The target is a hemerythrin-like domain-containing protein from unclassified Candidatus Riflebacteria.

Target sequence: MKVVENNYVLALSKEHKLILETLGELDSILKLSASDEMISQLKNIIEPFLAKLIRHQEFEEEVIFKSALEAMPSERIISIVLRLQKDHGVFLTSIEAILSNILYLTESDNLRQSVKMGLSHILNLIKKHSIIEVKELFPLITSNSRCRQLIEQYAKRHTN

Starting minibinder: MKIKNKSAEEIDELIDKLMKQIENGKDDNFDELKEIIDDLKKAIKDNKSESLEQAKERLEYYKSNGKYKNIILILEAFIKILMQ

The two are predicted to dock like this:
């Protein structure tokens, strides 16, 4: 069986690695002494990261999941997409909560620890999310010619 | 798809997961989406093509609004599976 590798799938896998690296960087900054400098470092990283995360998830939903559901409607594809869409909501909500609490991290050790625990939880969820995509979804997408054609079509519309 | 007891249970569970996501997403047209979902569950439970056709007609109406993109795609996939 021939499996044709897809440039968009490779790009998404690379983006998952960058997302995990950025979350690791945030975790390292949270271990520093609480200070205005720590808050500034966190904000400078997390604001552009949130924008990138939103665009990453929009591409997956509007191009990848859409193409898979149209080309391969099945119980398995629906189950995978429902799980991945739920993950996307959790990731956004969690990062937005961290951003909204950044200014208060110097005022409460309990809040700072809660944010650290939340970040660790999200790291684990993103790893599991990436495994599902790489091991279950992407092989189905790359092996289906109609799905690959739809991805090309929708990706061109989605450019930017 | 031929509706068999095992496959119908799996599809019903997936529909319940979709309903929960819609409730958590704070969709302003939740009651209307619920009607489509109720028609799908009725079609599965009673094995009635009439309920499935009603779900399809309601979905086509809401597609013209341009809202509910991801939900519409998932509902269309459910209808395709059930109409086999």
């Amino acid at each position: 069986m021939k499996v044709v590798e897809n440039n968009y799938v490779l790009a998404l896998s690379k983006e998952h690695k960058l997302i995990l690296e950025t979350l690791g960087e945030l975790d390292s900054i949270l271990k520093l002494s609480a200070s205005d400098e720590m808050i500034s470092q966190l904000k400078n990283i997390i604001e552009p990261f949130l924008a990138k995360l939103i665009r990453h998830q929009e591409f997956e939903e509007e191009v990848i999941f859409k193409s898979a559901l149209e080309a391969m409607p099945s119980e398995r594809i629906i189950s995978i997409v429902l799980r991945l869409q739920k993950d996307h909501g959790v990731f956004l909500t969690s990062i937005e909560a961290i951003l909204s609490n950044i200014l208060y991290l110097t005022e409460s050790d309990n809040l700072r620890q809660s944010v650290k625990m939340g970040l660790s939880h999200i790291l684990n969820l993103i790893k599991k999310h990436s495994i599902i995509e790489v091991k279950e979804l992407f092989p189905l997408i790359t092996s289906n010619s109609r799905c690959r054609q739809l991805i090309e079509q929708y990706a061109k519309r989605h450019t930017n | 798809m031929k509706i068999k007891n095992k496959s119908a249970e799996e599809i019903d569970e997936l529909i319940d997961k979709l309903m929960k996501q819609i409730e958590n997403g704070k969709d302003d047209n939740f009651d209307e989406l619920k009607e489509i979902i109720d028609d799908l569950k009725k079609a599965i439970k009673d094995n009635k093509s009439e309920s499935l056709e009603q779900a399809k007609e309601r979905l086509e109406y809401y597609k013209s609004n341009g809202k509910y993109k991801n939900i519409i795609l998932i509902l269309e996939a459910f209808i395709k599976i059930l109409m086999q």

Every structure and outcome described here is a computational prediction, not a measurement.

## Mutant 1: I11Y

The substitution I11Y, in the binder's first helix, leaves the modelled interface essentially unchanged. Tyr11 rests against target Glu75, as isoleucine did. Binder Ser7 loses its hydrogen bond to Glu75, while binder Gln21 trades one with the backbone of target Leu82 for one with Gln85. The aromatic ring finds no new partner, and the starting design remains the template, the best design so far.

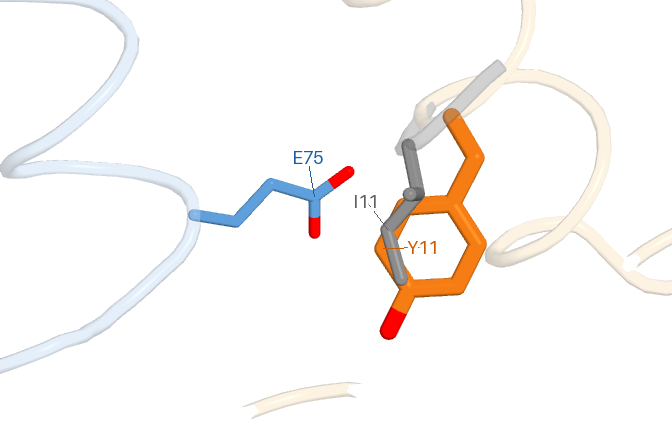
I11Y beside target Glu75, with the old side chain in gray, the new one in orange and target residues in blue. These views use one predicted model apiece and draw its polar contacts as dashes; the text counts only contacts that most of the models share.

## Mutant 2: I74M

With I74M, in the binder's fourth helix, the mutant underperforms in silico. Ile74 lies against target Leu82, whereas the methionine version cannot be placed reliably on the target. Both side chains are hydrophobic, so the compact, branched shape of isoleucine may matter. The template keeps Ile74.

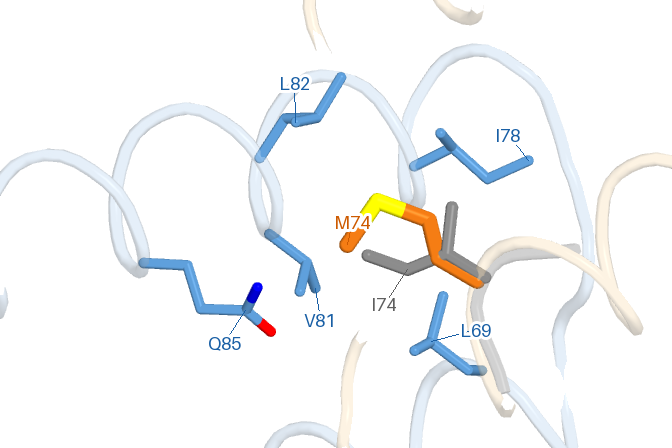
I74M with target Leu69, Ile78, Val81, Leu82 and Gln85.

## Mutant 3: F78Y and I81V

When F78Y and I81V are combined, the modelled interface deteriorates sharply. In the template, binder Phe78 meets target Ile78, and binder Ile81 covers the target loop at Pro73 and Ser74. The mutant has no dependable binding arrangement. An added hydroxyl and a shortened side chain could each weaken hydrophobic contact, but their effects cannot be separated. Neither is kept.

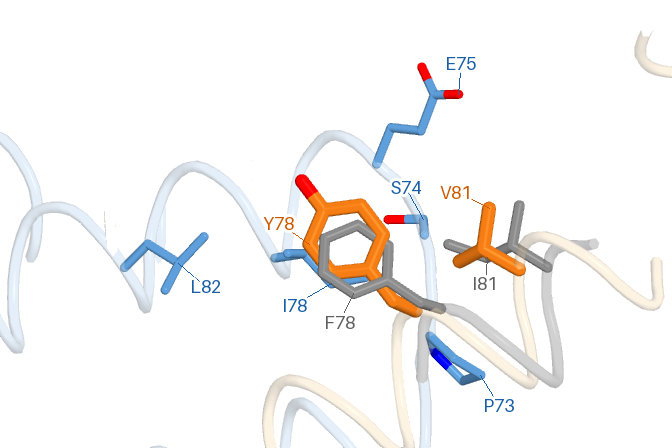
F78Y and I81V with target Pro73, Ser74, Glu75, Ile78 and Leu82.

## Mutant 4: L18F

The L18F mutant underperforms the template in silico. Leu18, in the first helix, touches target Leu82, but Phe18 contacts Ile78 instead. Binder Lys17 gains a salt bridge to target Glu75, while binder Ser7 and Ile11 lose touch with that residue. The bulkier ring seems to rearrange the contacts unfavorably, and leucine stays.

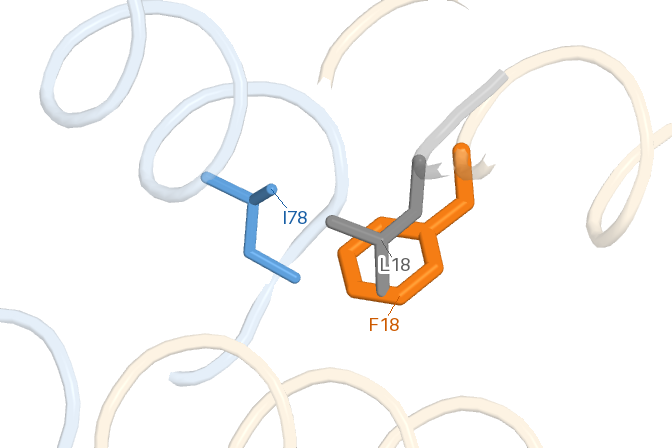
L18F and target Ile78, with the old binder laid onto the new pose.

## Mutant 5: A77P and I81Y

Introducing A77P and I81Y makes the modelled interface deteriorate. The binder shifts: position 77 exchanges target Ile78 for Lys66 and Glu70 while retaining Leu69, and position 81 exchanges Ser74 for Glu70 while retaining Pro73. Proline may distort the fourth helix, or tyrosine may be too large. Both substitutions are dropped.

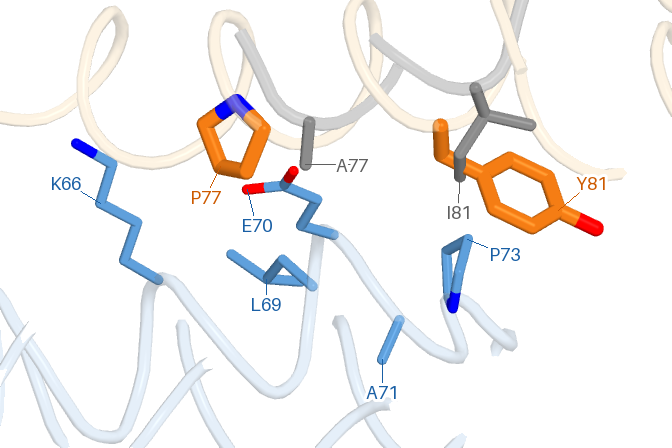
A77P and I81Y with target Lys66, Leu69, Glu70 and Pro73, the old binder laid onto the new pose.

## Mutant 6: L73V and F78Y

Together, L73V and F78Y underperform by a wide margin in silico. In the template, Leu73 leans on target Lys66 and Phe78 on target Ile78, but the mutant's position is uncertain. Valine shortens the reach of residue 73 and suits helices less well than leucine. Tyr78, shared with mutant 3, is also suspect. The template stands.

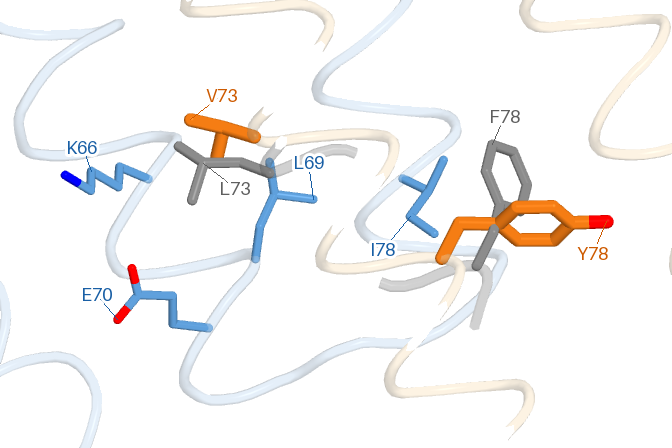
L73V and F78Y with target Lys66, Leu69, Glu70 and Ile78.

## Mutant 7: M1Y and I74L

The modelled interface deteriorates severely with M1Y and I74L. Binder Met1, in a loop, has no steady target partner, whereas Ile74 contacts target Leu82. As with Met74, no trustworthy complex emerges. This suggests that position 74 needs isoleucine's particular shape, although Tyr1 may contribute. Both are discarded.

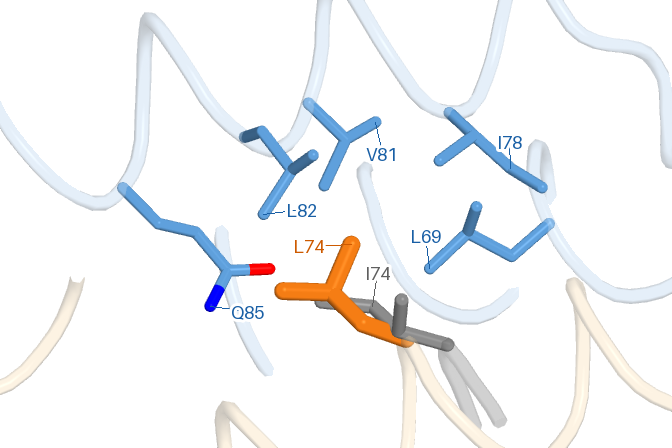
I74L with target Leu69, Ile78, Val81, Leu82 and Gln85.

## Mutant 8: N70K

N70K, in the fourth helix, outperforms the template in silico. Asn70 hydrogen-bonds to target Glu61 and touches Gln85. Lysine gives up Gln85 and forms a salt bridge with Glu61. Binder Ile74 also gains target Leu69, and binder Gln21 now rests on target Leu82 as Leu14 leaves it. The charge pairing may help, as may relief from an awkwardly fitting asparagine. This mutant becomes the template.

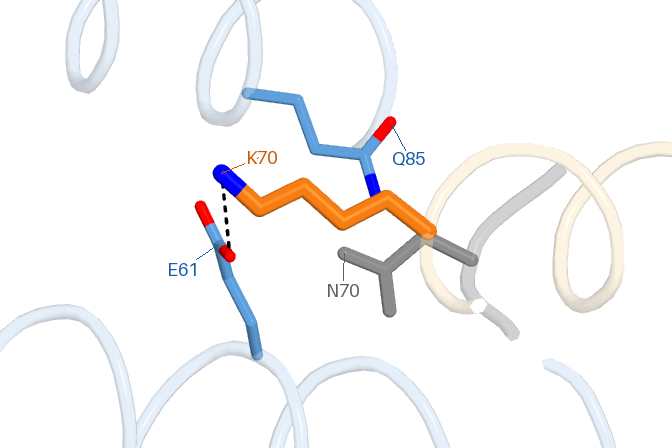
N70K with target Glu61 and Gln85.

## Mutant 9: F78E

With F78E alone, the modelled interface deteriorates drastically. The phenylalanine ring that met target Ile78 is gone, and the binder no longer docks convincingly. A carboxylate is a poor partner for a hydrocarbon side chain, so this position probably needs to be nonpolar. Phe78 is retained.

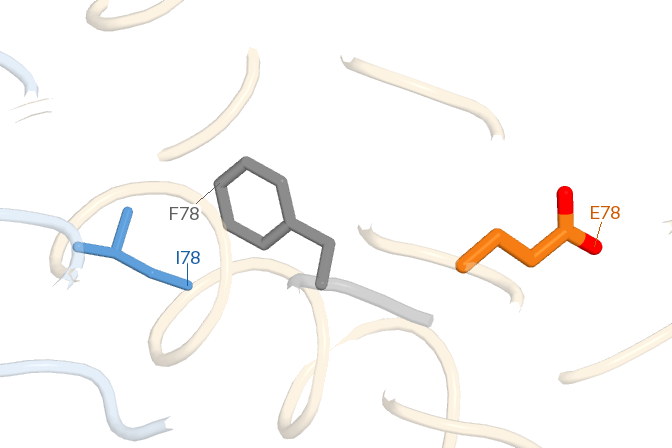
F78E and target Ile78, with the mutant laid onto the earlier design's pose.

## Mutant 10: L14M and F78Y

The pair L14M and F78Y underperforms heavily in silico. Binder Leu14 spans target Glu75, Ile78 and Ser79, but methionine keeps only Glu75. Tyr78 still reaches target Ile78. Reduced coverage by the first helix could explain the loss, yet each mutant carrying Tyr78 has fared poorly, so the hydroxyl may share the blame. Neither substitution is carried forward.

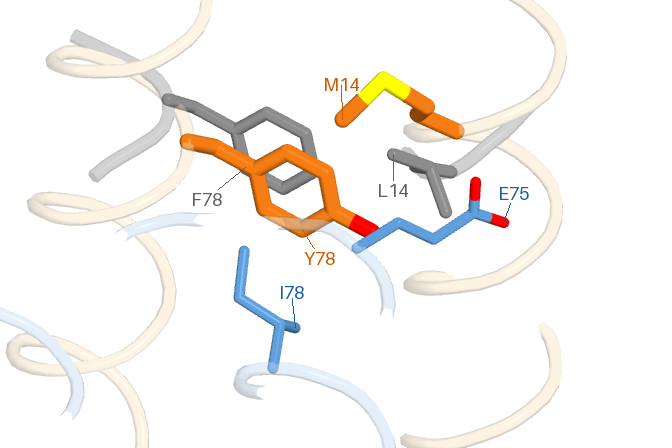
L14M and F78Y with target Glu75 and Ile78, the old binder laid onto the new pose.

## Mutant 11: L73E

L73E causes the modelled interface to deteriorate greatly. Glu73 touches target Lys66, as leucine did, but forms no salt bridge. The binder shifts, and its Leu14 loses target Ser79. Leucine probably suits the hydrocarbon stem of the lysine, so a nearby positive charge does not guarantee that an acid will fit. Leu73 stays.

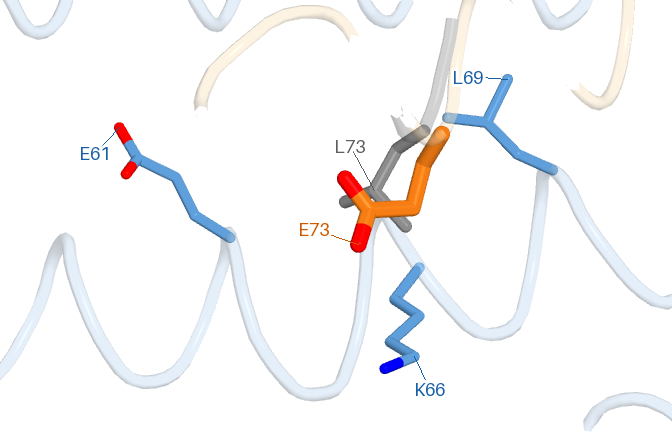
L73E with target Glu61, Lys66 and Leu69.

## Mutant 12: F78W and K80T

A mutant bearing F78W and K80T underperforms markedly in silico. The template sets Phe78 against target Ile78 and Lys80 against target Pro73, while the mutant finds no well-defined placement. Tryptophan may be too bulky, or threonine too short to reach the loop. The template is unchanged.

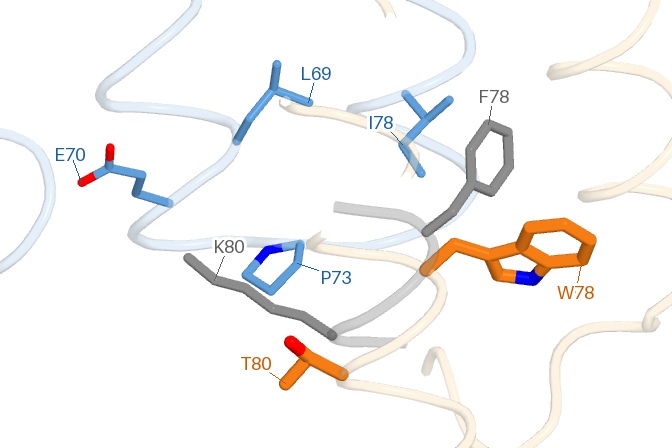
F78W and K80T with target Leu69, Glu70, Pro73 and Ile78, the mutant laid onto the earlier design's pose.

## Mutant 13: I11V and Q84E

I11V with Q84E performs about as well as the template in silico. Val11 only grazes target Glu75, which isoleucine contacted more fully, and the binder's terminal residue 84 has no steady partner in either form. Having accepted both tyrosine and valine, position 11 appears to matter little. The substitutions are not adopted.

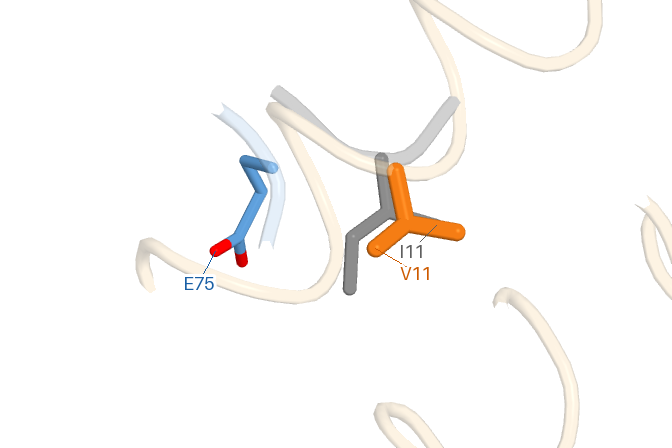
I11V beside target Glu75.

## Mutant 14: S7T and K70G

With S7T and K70G, the modelled interface improves substantially. Thr7 loses the faint contact that serine made with target Glu75. Gly70 gives up the salt bridge to Glu61 and only brushes target Leu82 and Gln85.

The binder also shifts. Its Leu14 leaves target Glu75 and reaches Pro73 and Ser74, its Lys17 meets Glu75, and its Glu10 no longer lies near that like charge. Removing the side chain at position 70 may allow this new seating, although Thr7 could contribute. The earlier salt bridge is evidently dispensable in this arrangement. The mutant becomes the template.

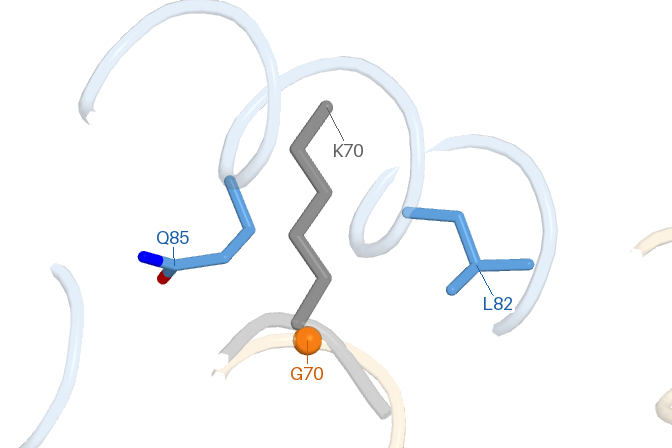
K70G with target Leu82 and Gln85, the old binder laid onto the new pose.

## Mutant 15: L14F and G66Y

Adding L14F and G66Y makes the modelled interface deteriorate steeply. Phe14 keeps target Ser74 and Ile78 but swaps Pro73 for Glu75. Tyr66, in a binder loop, reaches target Gly89 and Leu92, where glycine had no steady contact. Meanwhile, binder Leu18 loses target Leu82, binder Gln21 loses Glu75 and Ser79, and binder Lys63 approaches the like charge of target Lys66. Either ring might pry the first helix from its seat, and neither is kept.

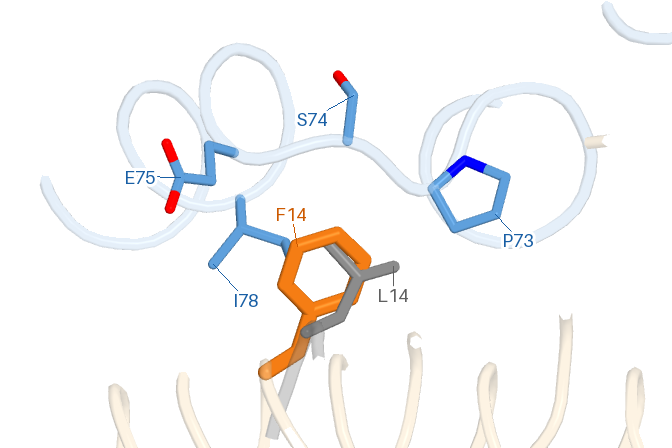
L14F with target Pro73, Ser74, Glu75 and Ile78.

## What the predictions favor

The best design is mutant 14, which differs from the start by S7T and N70G. It far outperforms the start in silico, and its interface is predicted with confidence.

Final sequence: MKIKNKTAEEIDELIDKLMKQIENGKDDNFDELKEIIDDLKKAIKDNKSESLEQAKERLEYYKSNGKYKGIILILEAFIKILMQ

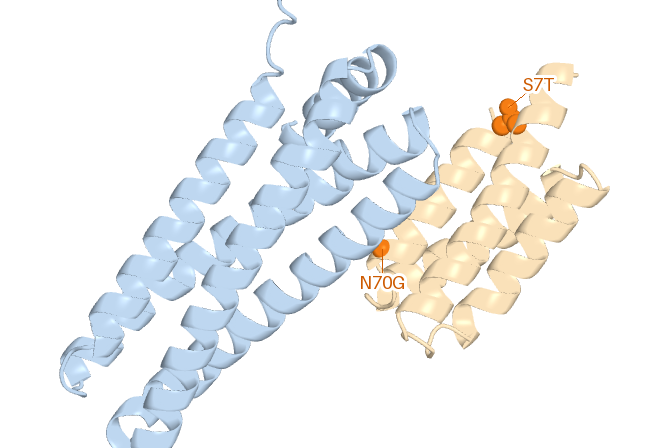
The final complex, with the target in pale blue, the binder in pale orange and side chains that differ from the start as orange spheres.

The predictions favor a closely fitted hydrophobic face over target Leu69, Ile78 and Leu82. The binder's fourth helix supplies branched Ile74 against all three, small Ala77 against Leu69 and nonpolar Phe78 against Ile78. It is flanked by binder Leu73 on target Glu61 and Phe65, and binder Ile81 on target Glu70 and Pro73. From the first helix, Leu14 covers target Pro73, Ser74 and Ile78, and Leu18 meets Leu82.

Polar side chains complete the modelled interface. Binder Lys17 forms a salt bridge with target Glu75, binder Gln21 hydrogen-bonds to that residue's backbone, and binder Lys80 hydrogen-bonds to target Tyr154. At binder position 70, lysine is preferred to asparagine, and glycine does best, though it was tried only alongside Thr7. Position 11 appears tolerant.

The predictions disfavor acids at binder positions 73 and 78, methionine at 74 and phenylalanine at 18. On evidence from paired substitutions only, they also discourage leucine at 74, tyrosine or tryptophan at 78, proline at 77, and replacing Leu14 or Ile81.